# Mutations in a minibinder against a PF06114 domain protein

The site on this PF06114 domain protein mixes aromatic and aliphatic side chains with polar groups, spread over helices and loops. A binder must cover the nonpolar surface without crowding it, and leave partners for any polar groups it shields from water.

Target sequence: MESLELKDKVNILGTEYSIKRQKEKETPKLEHADGICEFYSKEIVIDDFEPIPRTVANPNLYKKKVLRHEIVHAFLYESGLDVNSEWARNEEIVDWIALQAPKLQKAFEEAGCL

Starting design, a 64-residue minibinder: SKERNERMRQRLKRLIEAQLDAGNSSSAFMLHLFLQIHAFANGEPDDEETYAYLYRRIREVANQ

Folding the sequences together gives this model.
Amino acid sequence: MESLELKDKVNILGTEYSIKRQKEKETPKLEHADGICEFYSKEIVIDDFEPIPRTVANPNLYKKKVLRHEIVHAFLYESGLDVNSEWARNEEIVDWIALQAPKLQKAFEEAGCL
Amino acid sequence: SKERNERMRQRLKRLIEAQLDAGNSSSAFMLHLFLQIHAFANGEPDDEETYAYLYRRIREVANQ
Repeated sequence: MESLELKDKVNILGTEYSIKRQKEKETPKLEHADGICEFYSKEIVIDDFEPIPRTVANPNLYKKKVLRHEIVHAFLYESGLDVNSEWARNEEIVDWIALQAPKLQKAFEEAGCL
Repeated sequence: SKERNERMRQRLKRLIEAQLDAGNSSSAFMLHLFLQIHAFANGEPDDEETYAYLYRRIREVANQ
């Protein structure tokens, strides 16, 4: 039995962000996004969608992927890069970091070049 | 501007050191990636010794 164990908060460079799971009807901004990061309220909200057969094979892995994406946004904002660098606002680059950075760290550790 | 980019690089280095001092090696690694992306995107990379030093610090903290 697979269950989703997301924590309810995370520290991003000294700032605590809350992590909430909500449905689209509870947070209308989720109508157009699977997750959101609200920088001023320090909130990350993940769409707690119901699985639909044939459309999402592993919804818990997908929700974790969405959370990683929003955490990267929070890191970029709290570092100051979001307001100072165009690449830091690029969704494609943010998505790459969210998907690949932990793997890159592991590869460096395994190869002995970290 | 060059001055703004330099200030951002120095801020990132300070943030990396703060994460290392707090024992947060994974956060430091992510900021190190940000530092490299920022530096290369603006054509102003630090030298390899600086990057290698930061990797070494990350490794040392991760093994504690």

All structures and binding effects described here are computed, not measured.

The binder's helix 2 runs across the site, with helix 1 and helix 3 contacting the edges. Each mutant is made from the best design so far and compared with it. Mutated positions always belong to the binder.

## L to V at position 33

L33, in helix 2, rests against the target's A101 and L104. The valine mutant ranks worse. V33 holds no steady contact with the target, probably because its shorter side chain cannot reach that nonpolar patch.

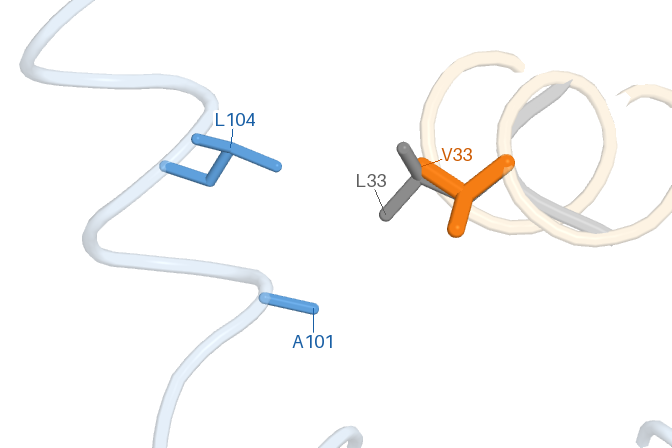
L to V at position 33 beside the target's A101 and L104, with the old side chain gray, the new one orange and target residues blue. These views use one predicted model apiece and draw its polar contacts as dashes; the text follows the consensus of the predictions, so the two can differ.

## M to V at position 30

M30, also in helix 2, lies against the target's F75. Valine leaves predicted binding about the same, and methionine is retained. V30 only grazes F75, which suggests that close packing here contributes little or is offset by something else.

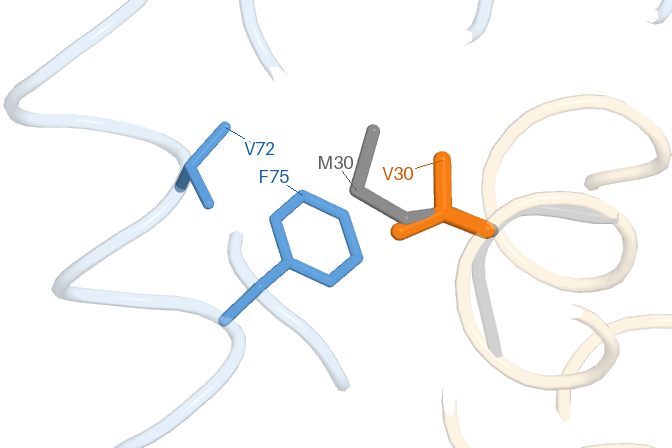
M to V at position 30, with the target's V72 and F75.

## L to F at position 12 and H to W at position 38

L12 in helix 1 and H38 in helix 2 both touch the target's L81, and H38 also hydrogen-bonds to the target's S85. The double mutant is inferior by the score. Its placement on the target is uncertain, so no new contacts can be assigned. Larger rings may crowd L81, but neither mutation can be blamed individually.

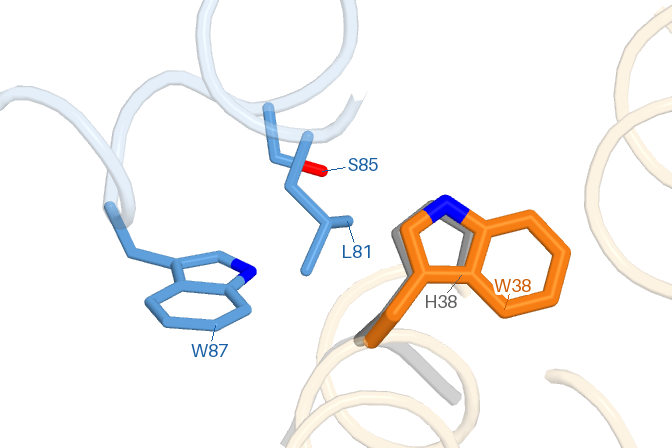
H to W at position 38, with the target's L81, S85 and W87.

## Q to W at position 19

Q19, in helix 1, contacts the target's loop residue L13. Tryptophan is predicted to impair binding severely. The complex has no reliable arrangement, and one possible reason is that a rigid indole cannot fit where the slender, flexible glutamine does.

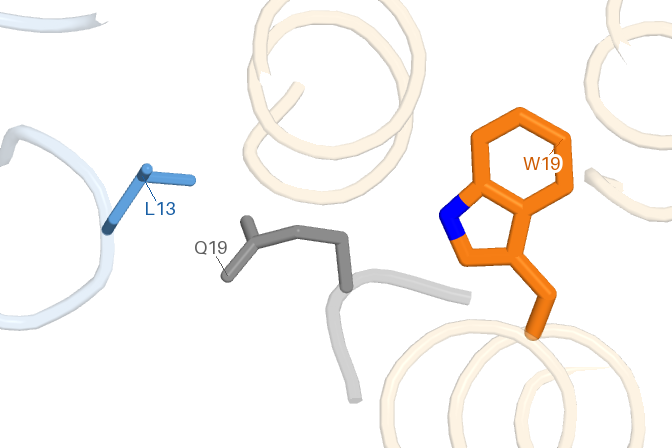
Q to W at position 19, overlaid on the earlier design's pose, with the target's L13.

## H to L at position 32

H32, in helix 2, has no consistent contact with the target. The leucine mutant ranks better and becomes the best design so far. L32 makes no steady target contact either, and the hydrogen bond from the binder's H38 to the target's S85 is lost, so the contacts do not explain the gain. Leucine favors helices and may stabilize the binder's own fold.

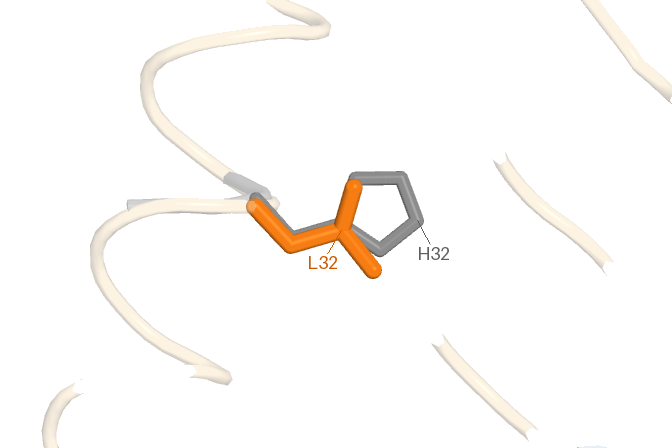
H to L at position 32, with no target residue near enough to be drawn.

## F to H at position 29

F29, in helix 2, nestles among the target's L104, Q105, F108 and L114. With histidine, predicted binding is far weaker. No dependable binding geometry emerges. A smaller, polar ring is probably costly to bury in this largely nonpolar pocket.

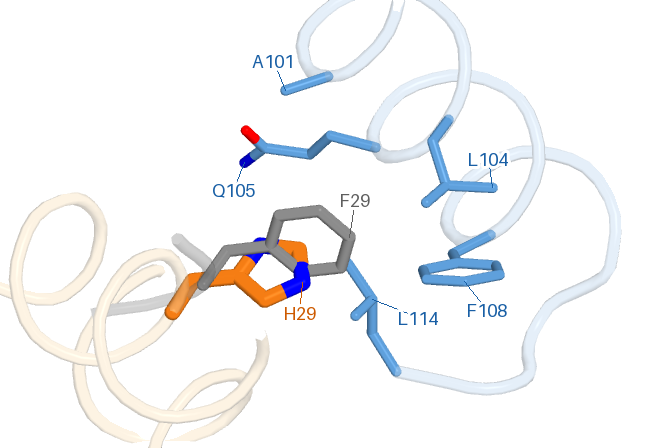
F to H at position 29, with the target's A101, L104, Q105, F108 and L114.

## Q to Y at position 19 and F to M at position 29

Q19 meets the target's L13, while F29 occupies the pocket around the target's L104 and F108. This mutant ranks far worse, and its position on the target is unresolved. Tyrosine may crowd position 19, as tryptophan might, and methionine, though nonpolar, lacks phenylalanine's flat face. Either mutation or both could be responsible.

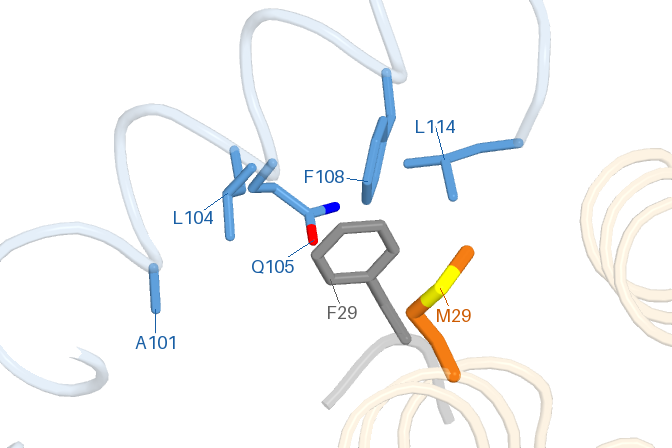
F to M at position 29, with the target's A101, L104, Q105, F108 and L114.

## Y to P at position 55

Y55, in helix 3, covers the target's F108 and L114. Proline is expected to reduce affinity. P55 keeps only the L114 contact, and the binder's L33 loses touch with the target's L104. The missing aromatic ring and proline's tendency to distort helices are both plausible causes.

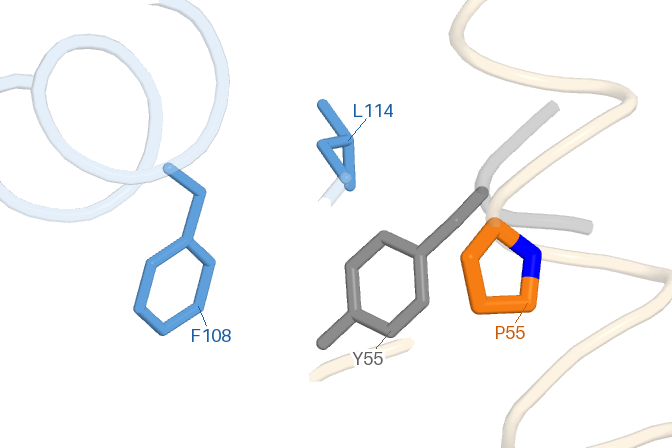
Y to P at position 55, with the target's F108 and L114.

## S to L at position 25 and H to L at position 38

S25, in helix 2, brushes the target's Q105. In the best design so far, H38 touches the target's L81 and hydrogen-bonds to its N84. The pair of leucines is inferior by the score. L25 finds no steady partner, L38 lies against L81 and W87, and the binder's A41 also reaches W87. The added packing may not repay the lost hydrogen bond, although position 25 could equally be at fault.

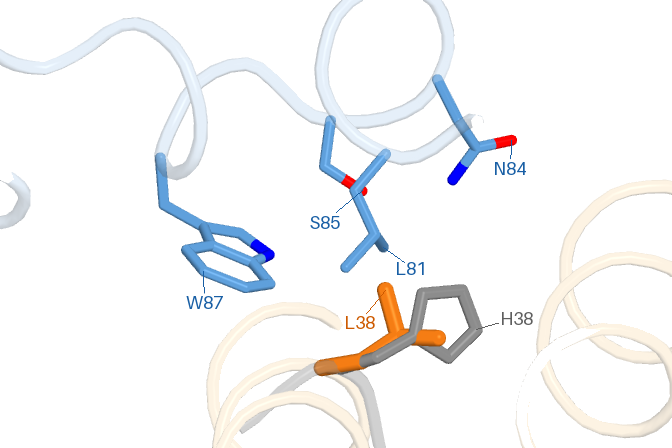
H to L at position 38, with the target's L81, N84, S85 and W87.

## R to Y at position 11 and N to R at position 63

R11, in helix 1, hydrogen-bonds to the backbone of the target's E78 and S79 and leans on S79. N63, in helix 3, skims the target's E109. Predicted binding is much weaker for this mutant. Y11 makes only glancing contact with E78 and S79, and R63 forms no lasting contact despite the nearby glutamate. Arginine is well suited to donating hydrogen bonds to backbone carbonyls, so losing R11 is a likely cause, though it is not tested alone.

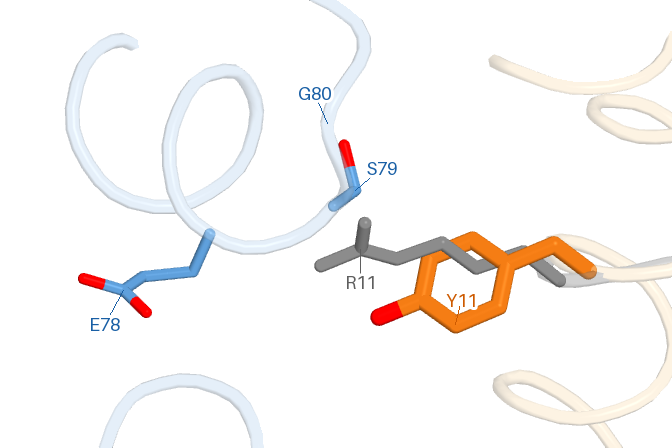
R to Y at position 11, with the target's E78, S79 and G80.

## I to F at position 58

I58, in helix 3, sits against the target's L114. Phenylalanine ranks worse. F58 keeps L114 and adds the target's Q105, but the binder's L33 loses L104 and its Y55 loses F108. The larger ring appears to gain its contact by unsettling nonpolar packing nearby.

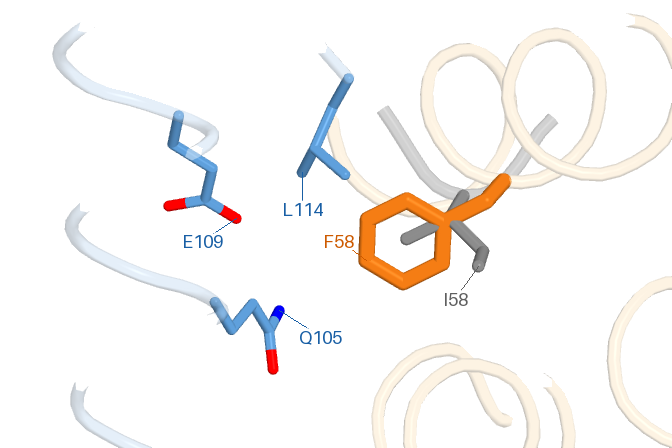
I to F at position 58, with the target's Q105, E109 and L114.

## F to H at position 34

F34, in helix 2, fills a pocket lined by the target's F75, L76, L81, W87 and I97. Histidine is expected to reduce affinity sharply. The mutant cannot be placed with confidence. Its ring nitrogens would probably give up water without finding good partners in this hydrophobic pocket.

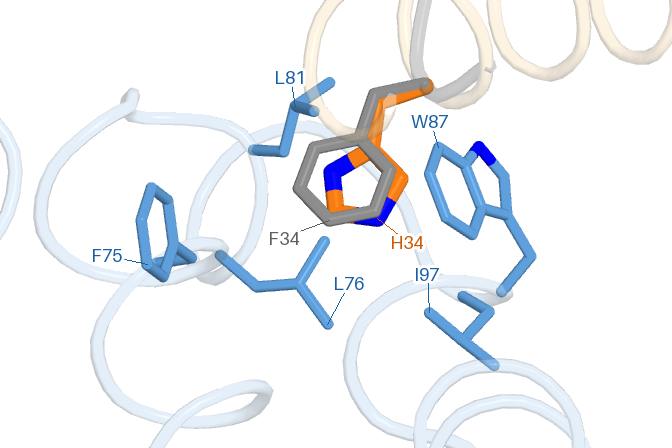
F to H at position 34, overlaid on the earlier design's pose, with the target's F75, L76, L81, W87 and I97.

## L to K at position 31

L31, in helix 2, makes nonpolar contact with the target's L13. The lysine mutant is far inferior by the score and has no trustworthy pose. A charged amine is likely a poor replacement where leucine meets leucine.

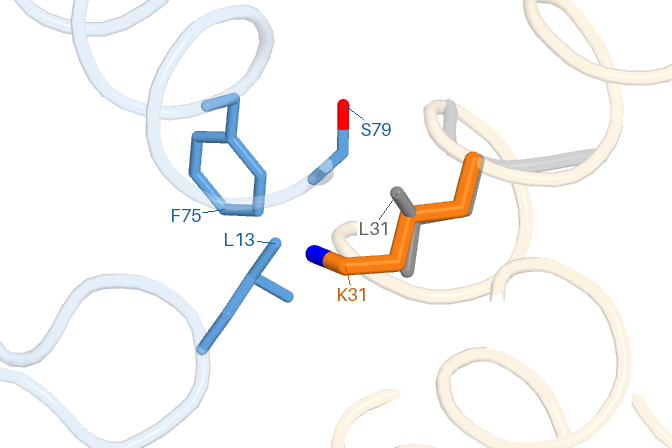
L to K at position 31, overlaid on the earlier design's pose, with the target's L13, F75 and S79.

## F to D at position 34

F34 is again the residue replaced, in its pocket among the target's F75, L76, L81, W87 and I97. Aspartate is predicted to impair binding greatly, and the binder's placement is again uncertain. A short, charged side chain would leave the pocket unfilled and be costly to bury. Together with histidine, it points to a need for nonpolar bulk here.

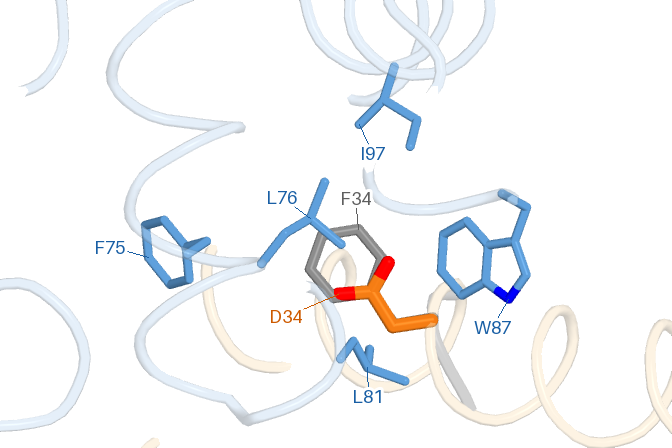
F to D at position 34, overlaid on the earlier design's pose, with the target's F75, L76, L81, W87 and I97.

## H to D at position 38

H38 contacts the target's L81 and hydrogen-bonds to its N84. With aspartate, predicted binding is stronger, and the mutation is carried forward alongside L32. D38 touches L81 and W87 and hydrogen-bonds to S85 and W87. Elsewhere, the binder's R4 gains contact with the target's N84, and its L33 with A101.

A compact carboxylate can accept hydrogen bonds from a serine hydroxyl and an indole NH, which probably suits this polar rim. Tryptophan and leucine cannot do the same, consistent with their poorer ranking, although each came with a second mutation. Aspartate thus has opposite effects one helical turn apart, at positions 34 and 38.

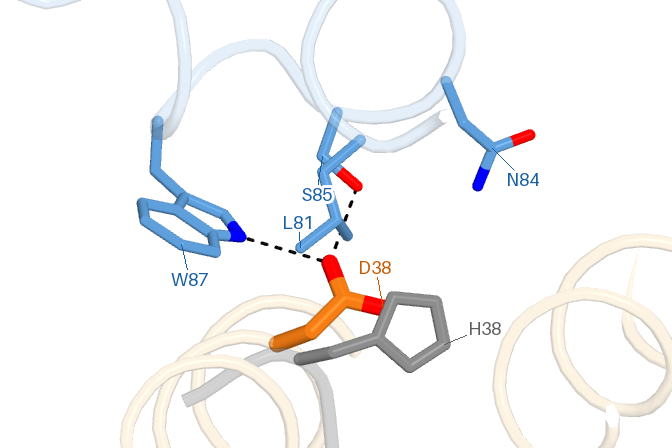
H to D at position 38, with the target's L81, N84, S85 and W87.

## L to V at position 31 and A to L at position 62

L31 touches the target's L13, while A62, in helix 3, has no persistent target contact. The double mutant is superior by the score, and both mutations are kept. V31 preserves the nonpolar contact with L13, and L62 reaches the target's E109, presumably along its hydrocarbon portion. The recently gained contacts of the binder's R4 with N84 and L33 with A101 disappear. Extending the interface may help, but the two mutations' contributions cannot be separated.

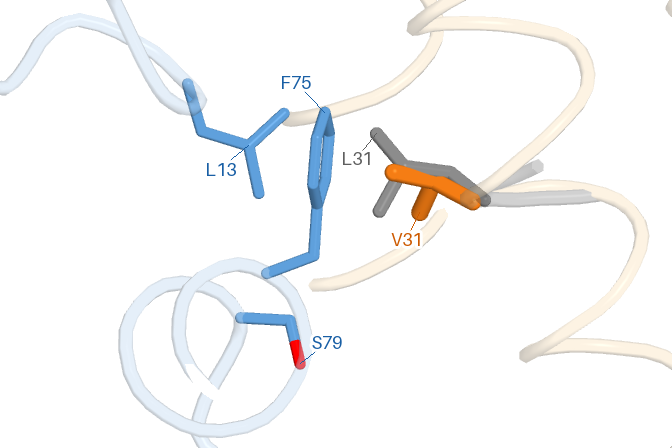
L to V at position 31, with the target's L13, F75 and S79.

## The resulting design

The best design overall carries L to V at position 31, H to L at position 32, H to D at position 38 and A to L at position 62. It ranks far better than the starting design, and its interface is predicted with confidence.

Final sequence: SKERNERMRQRLKRLIEAQLDAGNSSSAFMVLLFLQIDAFANGEPDDEETYAYLYRRIREVLNQ

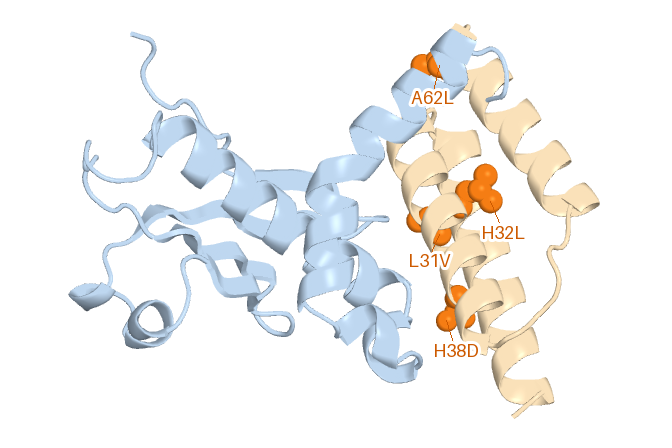
The final complex, with the target pale blue, the binder pale orange and side chains that differ from the start as orange spheres.

## What this target wants from a binder

The predictions favor a helix 2 anchored by phenylalanines, with F34 in the pocket around the target's F75 and W87, and F29 against its L104 and F108. Beside them, position 33 prefers leucine's reach, position 31 suits an aliphatic side chain, and position 30 tolerates methionine or valine. At position 38, they favor a small hydrogen-bond acceptor facing the target's S85 and W87. Leucine at position 32 helps without steadily touching the target.

On the flanks, the predictions favor keeping Q19 by the target's L13, and Y55 and I58 by its L114. R11 against the target's S79 backbone and L62 against its E109 also look useful, though that evidence comes from double mutants.

They disfavor polar or charged replacements at positions 29, 31 and 34, large rings at 19 and 58, and proline at 55. An added contact is not enough when it costs the packing or hydrogen bonds already in place.